# Editing a minibinder against a YHS domain-containing protein

The target is a YHS domain-containing protein from Cyanophyceae, possibly a single domain of it.

Target sequence: MVLDGQDVAAYFTQSKLVMGVTQFKHNWHGITWMFASAPNRDMFAKNPEKYAPQYGGYCAQAASEGNLVVTQPDAWKIVNGKLDLNYDKKVQAQWMGDIPGHIALANKNWPAILNNKELFRSAKIKVMHGYS

Starting binder: SILEEILYILIEIIQSLFKMEWFNQREIKKTGSKKAKRELRIVKRLIKKYQRIFRRVLKAWEASQ

Computed backbone of the complex, before any changes:
């Protein structure tokens, strides 16, 4: 799930958490994504997979451990051009202790984690949770 | 609609339970805590219960569309 209306392109262009506004929005996977500017919205619209967070916007550390846990928008990091979110900054610090190892484990676990989390049986609910 | 509101509440409940599951699993791995093992069993049972409720409400919501 893309979280609290933050501009996901701004993580890449401004290296900080920026909240989106309803004036600049784009519907993708049935979710309304909000941006702080038209250029950011247009960047996302052209290549949403580049800017959308990994693991459907769920916690990267929890995904490495086989769990589906929500995130905070300030616990972000871009690694190899991909946006990773974590539950909070404390968990993010733990995740940073072995970023390549945690990414490898999370990629192995994703998307099979979703098979045991029945919230995603409906396409509309899948879209509410913000994953591909 | 009221069904959508109920679905959002159920999602929040289940997401909180997923977090509790994860934190208990981490505590068991770190310390072998018997309390965390008991809590994990309860949390897993609750996850299954609320997932069943979620499926029923989702089906009703889909039928109302």
């Amino acid at each position: 799930m893309v979280l609290d209306g933050q501009d996901v392109a701004a993580y890449f262009t401004q290296s900080k958490l920026v909240m989106g506004v309803t004036q600049f929005k784009h519907n993708w996977h049935g979710i309304t994504w909000m941006f702080a500017s038209a250029p950011n919205r247009d960047m996302f619209a052209k290549n949403p997979e580049k800017y959308a967070p990994q693991y459907g916007g769920y916690c990267a550390q929890a995904a490495s451990e086989g769990n589906l846990v929500v995130t905070q928008p300030d616990a972000w990091k871009i690694v190899n051009g991909k946006l990773d979110l974590n539950y909070d900054k404390k968990v993010q610090a733990q995740w940073m202790g072995d970023i390549p190892g945690h990414i490898a484990l999370a990629n192995k676990n994703w998307p099979a984690i979703l098979n045991n989390k029945e919230l995603f049986r409906s396409a509309k609910i899948k879209v509410m949770h913000g994953y591909s | 609609s009221i069904l959508e509101e109920i679905l959002y509440i159920l999602i929040e409940i289940i997401q909180s339970l997923f977090k509790m599951e994860w934190f208990n699993q981490r505590e068991i791995k770190k310390t072998g805590s018997k309390k965390a093992k008991r809590e994990l069993r309860i949390v897993k049972r609750l996850i299954k219960k609320y997932q069943r409720i979620f499926r029923r409400v989702l089906k009703a919501w889909e039928a109302s569309q």

The structures and the effect of every edit are computed predictions rather than measurements.

## Round 1

Q: What do Tyr8→Lys and Glu21→Arg, both in the binder's first helix, do to the starting design?

A: They are predicted to weaken binding. Glu21 forms a salt bridge with target Lys117, which positively charged arginine cannot keep; it hydrogen-bonds to target Asn67 instead. Position 8 only grazes target Met128 either way, so the lost charge pair is the likelier cause. The starting binder remains the working design, which changes only when a round improves on it.

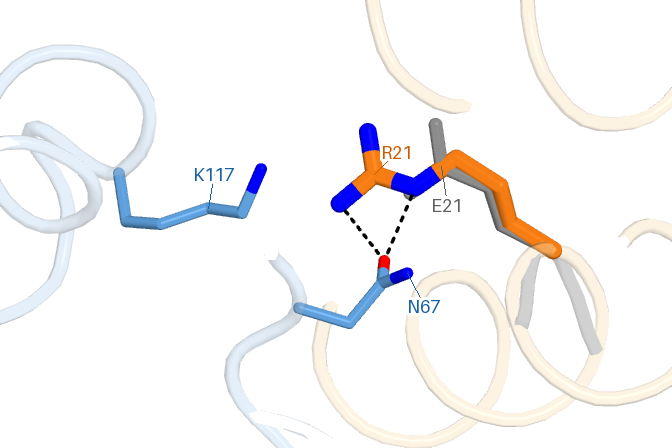
Glu21→Arg near target Asn67 and Lys117, with the old side chain gray, the new one orange and target residues blue. Each close-up shows one of several predicted models, with close polar atoms joined by dashes; the description keeps to bonds found in a majority of the models.

## Round 2

Q: How does the binder fare with Ile11→Phe in the first helix and Phe54→Asp in the second?

A: Predicted affinity is far lower, and the binder cannot be placed reliably. Phe54 had rested against target Leu119, while Ile11 brushed target Leu119, Met128 and His129. A charge beside leucine is probably costly, though added bulk at position 11 may also contribute.

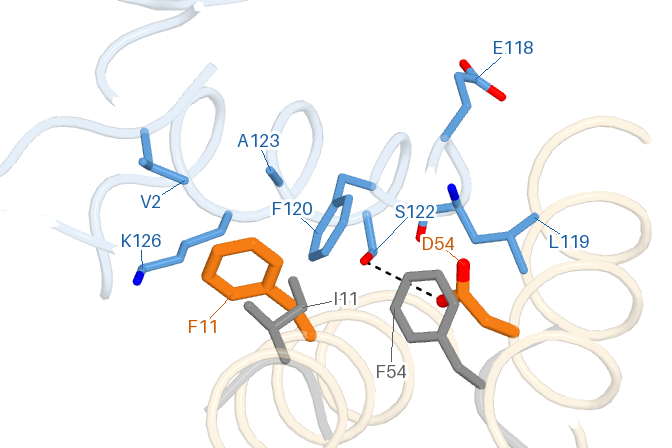
Ile11→Phe and Phe54→Asp, with target residues including Glu118, Leu119 and Phe120.

## Round 3

Q: What follows from Trp22→Lys in the first helix and Arg55→His in the second?

A: Predicted affinity decreases sharply, leaving no dependable pose. Trp22 had nestled among target Cys59, Gln61, Ala62, Glu65, Asn67, Val69 and Val91, hydrogen-bonding to Glu65. A slender, charged lysine seems a poor replacement for that broad ring. Arg55's salt bridge to target Glu118 is also given up.

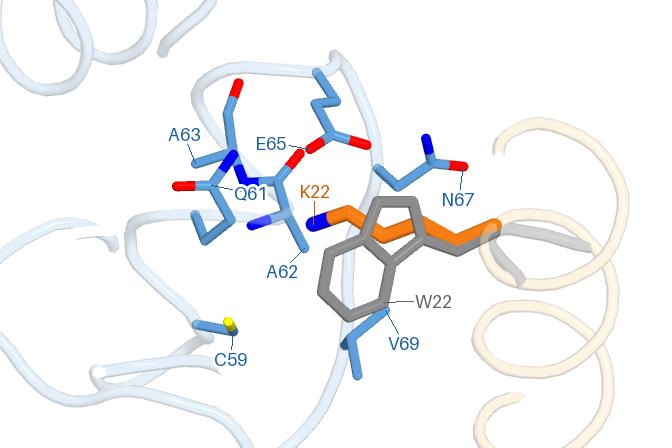
Trp22→Lys laid onto the earlier pose, with target residues including Cys59, Glu65 and Val69.

## Round 4

Q: What happens with Trp22→Phe and, one helical turn along, Arg26→Gln?

A: The pair is predicted to be very harmful, and the binder's position becomes uncertain. Phenylalanine lacks the ring NH that bonds to target Glu65. Glutamine lacks the charge of Arg26, which paired with the same glutamate and hydrogen-bonded to target Gln94. Removing both links to Glu65 may explain the damage.

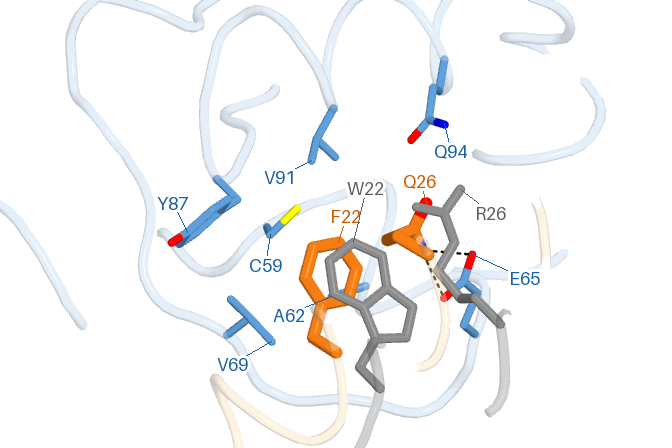
Trp22→Phe and Arg26→Gln, with target residues including Glu65, Val91 and Gln94.

## Round 5

Q: How do Phe18→Ser in the first helix and Arg55→Gln in the second affect binding?

A: They are predicted to weaken it greatly. Phe18 lay against target Leu68 and Lys117, whereas small, polar serine scarcely reaches target Leu68 and Val69. Gln55 loses the salt bridge to target Glu118 and only skims Leu119. The binder shifts, plausibly because both helices lose support.

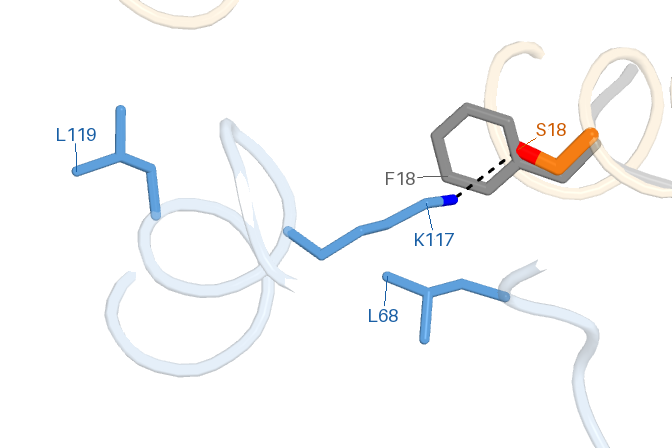
Phe18→Ser beside target Leu68, Lys117 and Leu119.

## Round 6

Q: What if Trp22→Phe comes with nearby Gln25→Met?

A: Predicted affinity is lower. Phe22 keeps most of tryptophan's packing but loses target Cys59 and the hydrogen bond to Glu65. Met25 gives up glutamine's hydrogen bond to target Asn67. The loss is milder than in round 4, suggesting that Arg26 is worth keeping.

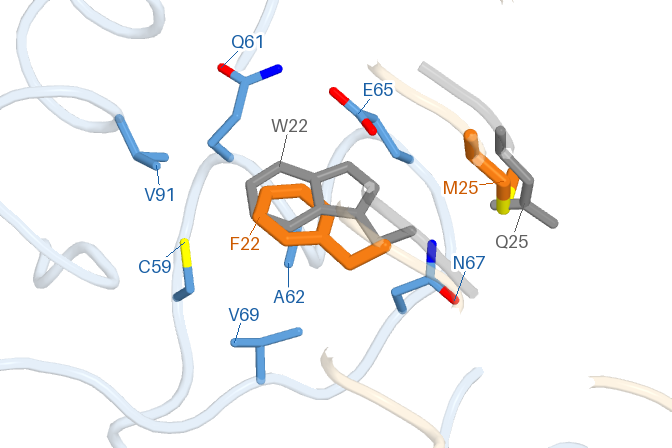
Trp22→Phe and Gln25→Met, with target residues including Cys59, Glu65 and Asn67.

## Round 7

Q: What comes of Glu21→Ala and Phe23→Leu, on either side of binder Trp22?

A: Predicted affinity decreases steeply. Ala21 has no lasting contact to replace the salt bridge with target Lys117, while Leu23 still meets target Tyr87 as phenylalanine did. This points toward Glu21, although neither edit is tested alone and neighboring contacts also rearrange.

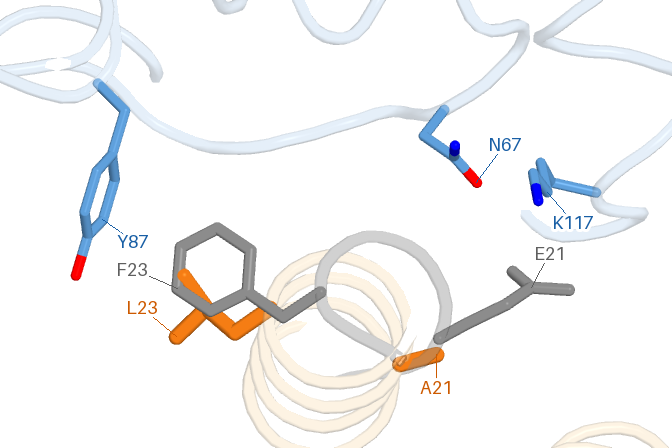
Glu21→Ala and Phe23→Leu with target Asn67, Tyr87 and Lys117.

## Round 8

Q: How does the start of the first helix respond to Glu4→Pro and Tyr8→Val?

A: The edits are predicted to be harmless but bring no gain, so neither is kept. Glu4 had no stable partner and Tyr8 only grazed target Met128. In a shifted pose, Val8 sits against target Val127 and Pro4 brushes it. Proline usually disrupts helices, but may be tolerated so near the end.

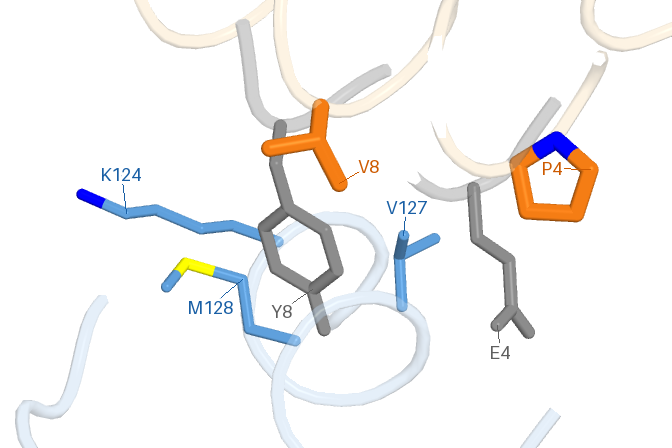
Glu4→Pro and Tyr8→Val with target Lys124, Val127 and Met128.

## Round 9

Q: What is the effect of Trp22→Met with Arg55→Asn?

A: Binding is predicted to be much weaker, with no trustworthy pose. Methionine is hydrophobic but offers neither tryptophan's flat face nor its hydrogen bond to target Glu65, so greasiness alone may not satisfy this site. Neutral asparagine also cannot replace Arg55's charge pairing with target Glu118.

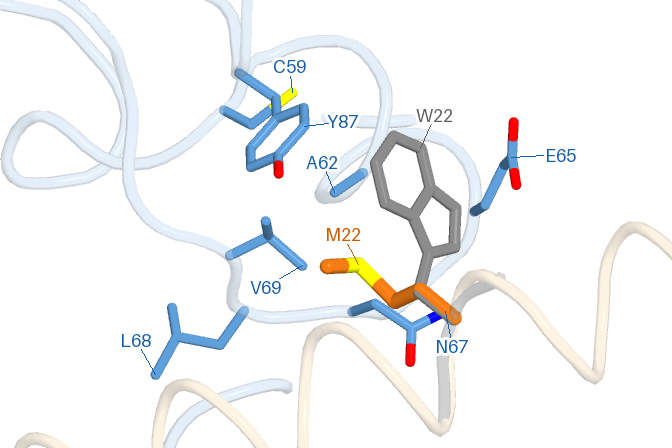
Trp22→Met laid onto the earlier pose, with target residues including Ala62, Glu65 and Val69.

## Round 10

Q: Where do Ile14→Leu and Phe18→Asp, a turn apart in the first helix, leave the design?

A: Predicted affinity is much lower. Ile14 had leaned on target Leu119, and Phe18 on target Leu68 and Lys117. The binder now sits differently: Leu14 grazes target Tyr58, while Asp18 hydrogen-bonds to it and pairs with target Arg121. These polar contacts apparently do not repay the lost hydrophobic packing.

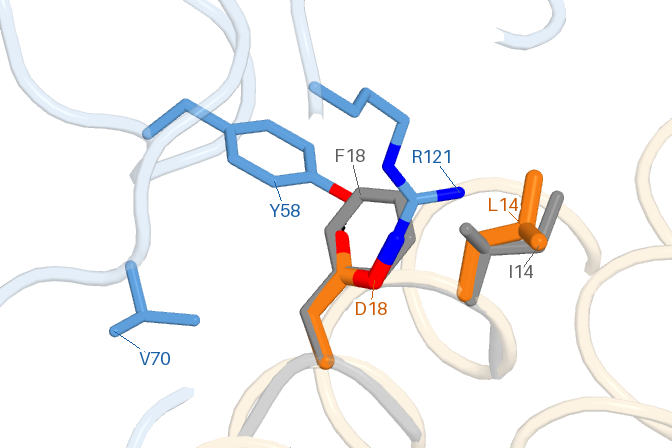
Ile14→Leu and Phe18→Asp with target Tyr58, Val70 and Arg121, the old binder laid onto the new pose.

## Round 11

Q: What do Ser16→Glu in the first helix and Lys59→Arg in the second do?

A: They are predicted to strengthen binding, and both enter the working design. Neither position holds a lasting target contact before or after. Elsewhere, binder Tyr8 gains a hydrogen bond to the backbone of target Met128, and binder Phe18 leaves target Leu68. The contacts do not clearly explain the gain, though glutamate generally favors helices more than serine does.

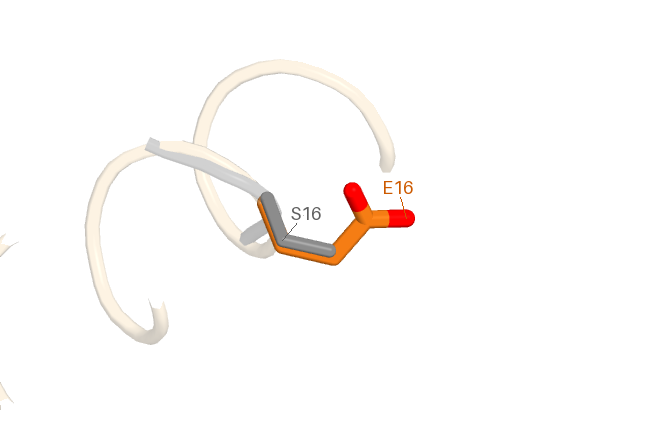
Ser16→Glu, with no target residue close enough to draw.

## Round 12

Q: How do Phe54→Tyr and Trp61→Tyr in the second helix compare with the working design?

A: Predicted affinity is about the same, and the edits are set aside. Tyr54 rests on target Leu119 as phenylalanine did, suggesting room for the hydroxyl. Trp61 has no persistent contact in the working design, and Tyr61 only brushes target Lys124.

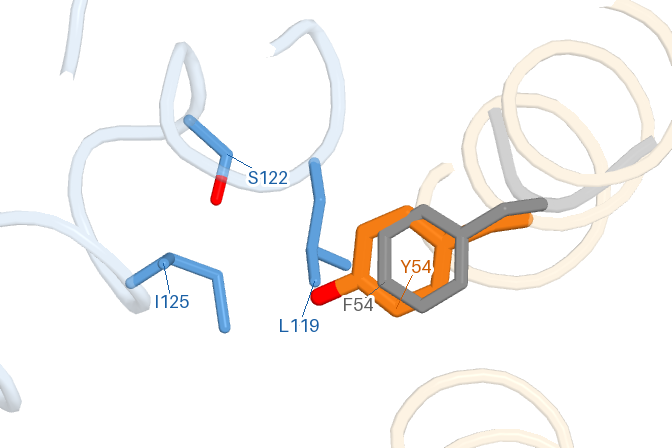
Phe54→Tyr with target Leu119, Ser122 and Ile125.

## Round 13

Q: What results from Phe18→Tyr with Glu21→Ile?

A: A large drop in predicted affinity follows, and no reliable pose emerges. Both original residues engaged target Lys117, Phe18 through packing and Glu21 through charge. Isoleucine cannot form that salt bridge, a plausible cause, but the new hydroxyl at position 18 could share the blame.

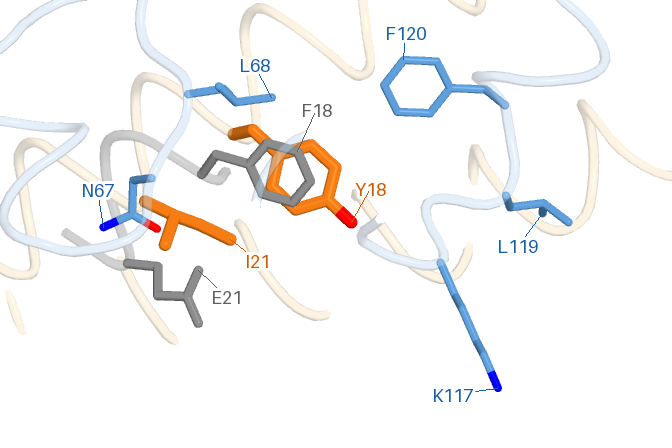
Phe18→Tyr and Glu21→Ile, with target residues including Leu68, Lys117 and Phe120.

## Round 14

Q: How does the binder do with Glu4→Leu and Trp22→Tyr?

A: The combination is predicted to be harmful. Tyr22 keeps a hydrogen bond to target Glu65 but loses packing with Cys59, Gln61 and Val91. Leu4 gains contact with target Met128 without making up the difference. The breadth of tryptophan's ring seems to matter along with its hydrogen bond.

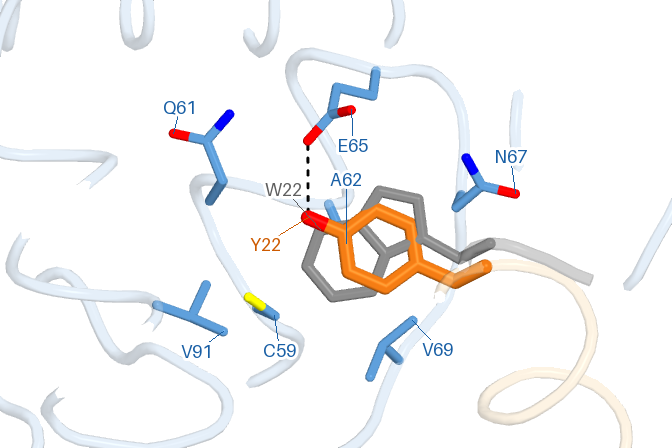
Trp22→Tyr, with target residues including Cys59, Gln61, Glu65 and Val91.

## Round 15

Q: What happens when Tyr8→Glu accompanies Glu21→Arg?

A: Predicted affinity decreases. Position 8 trades its packing and backbone hydrogen bond at target Met128 for contact with Val127. Arg21 forfeits the salt bridge to target Lys117 and hardly reaches Asn67. Every replacement of Glu21 so far accompanies a loss, suggesting that this spot favors a negative charge.

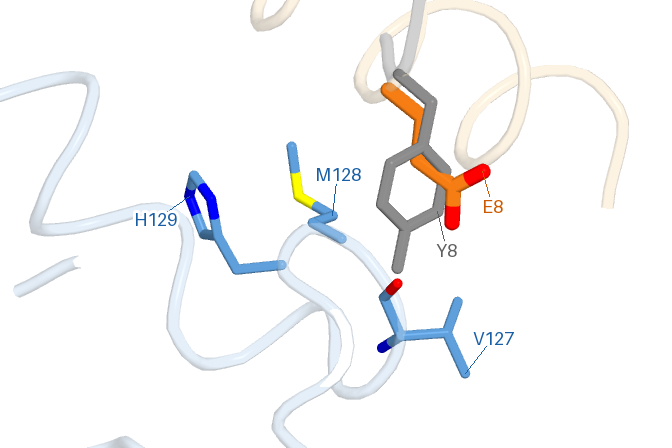
Tyr8→Glu with target Val127, Met128 and His129.

## Round 16

Q: What do Leu7→Val and Phe18→Trp in the first helix bring?

A: Predicted affinity is essentially unchanged, so the working design stays. Position 7 has no stable contact either way. Trp18 extends phenylalanine's packing from target Lys117 to Leu68, Leu119 and Phe120. Losses elsewhere, including binder Gln51's hydrogen bond to the backbone of target Asn116, may offset this.

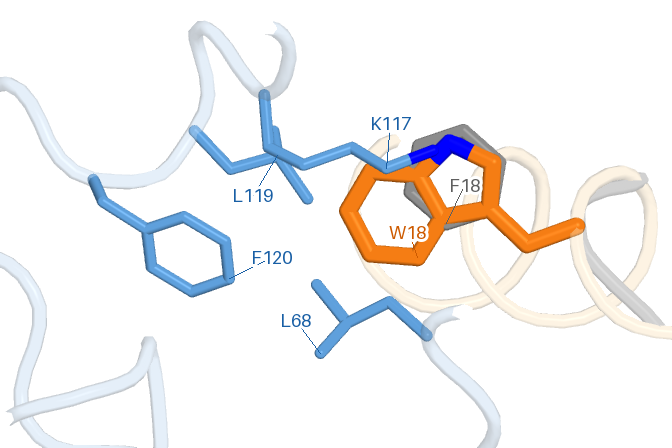
Phe18→Trp with target Leu68, Lys117, Leu119 and Phe120.

## Round 17

Q: How do Gln15→Met and Trp22→Leu, both in the first helix, turn out?

A: They are predicted to weaken binding severely, and the binder's placement is unresolved. Gln15 had lain against target Val70 and Phe120. Leucine probably cannot fill tryptophan's site around target Ala62 and Val69, and its side chain cannot hydrogen-bond to Glu65. Met15's share of the loss is unknown.

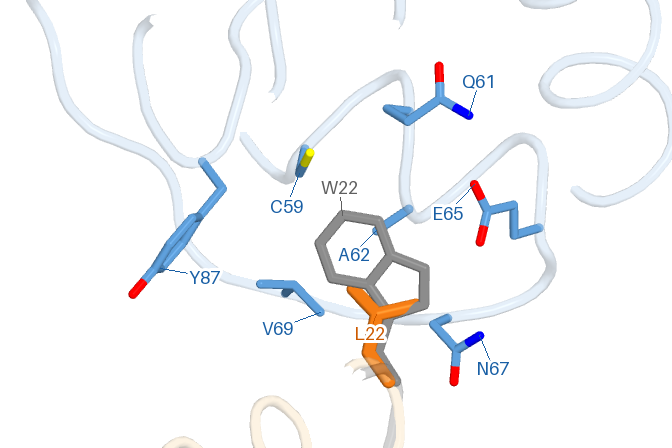
Trp22→Leu laid onto the earlier pose, with target residues including Ala62, Glu65 and Val69.

## Round 18

Q: What is the outcome of Glu4→Met with Ile11→Gly?

A: Predicted affinity is lower. Met4 reaches target Met128, which glutamate did not, but Gly11 retains little of isoleucine's contact with target Phe120. Glycine has no side chain and tends to loosen helices, making it the likelier cause.

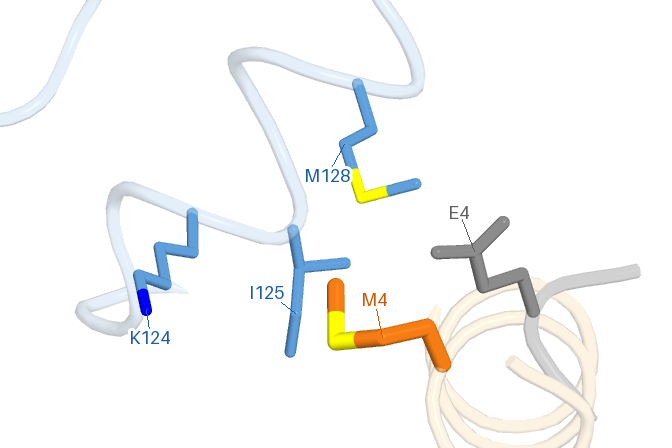
Glu4→Met with target Lys124, Ile125 and Met128.

## Round 19

Q: What do the adjacent second-helix edits Phe54→Ala and Arg55→Met do?

A: Predicted affinity is higher, and both are kept. Ala54 still meets target Leu119 despite losing the ring. Arg55 no longer has a lasting contact in the working design, whereas Met55 lies against target Glu118 and Leu119. Binder Phe18 regains target Leu68, while binder Tyr8 loses target Met128. A small residue beside a flexible hydrophobic one may fit this patch better, though neither edit can be credited alone.

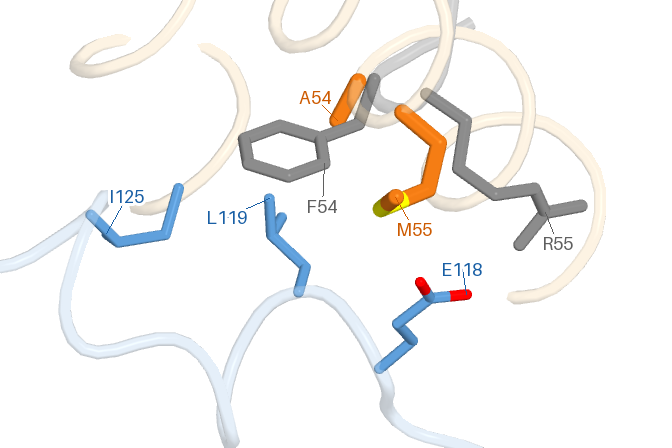
Phe54→Ala and Arg55→Met with target Glu118, Leu119 and Ile125.

## The final design

The best design carries Ser16→Glu, Phe54→Ala, Arg55→Met and Lys59→Arg. Its predicted affinity is far higher than the starting binder's, and its interface is modelled with confidence.

Final binder: SILEEILYILIEIIQELFKMEWFNQREIKKTGSKKAKRELRIVKRLIKKYQRIAMRVLRAWEASQ

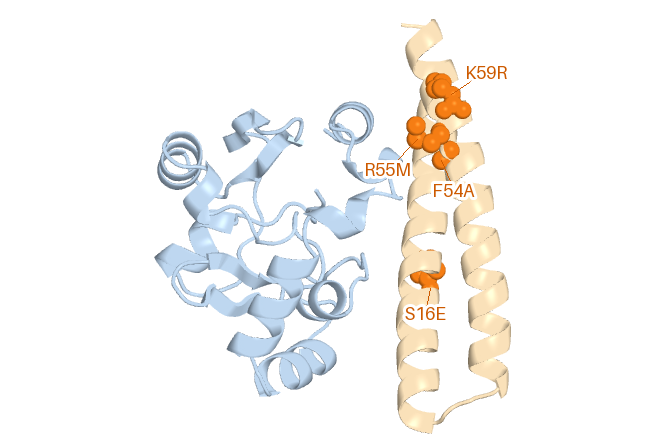
The final complex, with the target pale blue, the binder pale orange and side chains that differ from the start as orange spheres.

## What this target wants

Because the edits came in pairs, preferences at single positions are inferences.

The predictions favor tryptophan at binder position 22, where a broad ring spans the site around target Cys59, Ala62, Val69 and Val91 and hydrogen-bonds to Glu65. Nearby, they favor binder Arg26 for target Glu65 and Gln94, and binder Gln25 for target Asn67. Binder Glu21 also appears worth keeping, although its earlier salt bridge to target Lys117 is not among the final contacts.

The target's Leu119, Phe120 and Ile125 form a hydrophobic patch that suits nonpolar partners. The binder supplies Ile11, Ile14 and Phe18 from its first helix, and Ala54, Met55 and Leu58 from its second. Position 18 also accepts tryptophan, while position 54 needs no large ring. Binder Lys19 and Phe23 add packing against target Tyr87, and binder Glu62 pairs with target Lys124.

The predictions disfavor smaller or nonaromatic residues at binder position 22, loss of the acid at 21, serine or aspartate at 18, aspartate at 54 and glycine at 11. Tyrosine at 18 and phenylalanine at 11 are also suspect. Extra contacts from position 4 or a larger ring at 18 bring no net predicted gain in the pairs tried.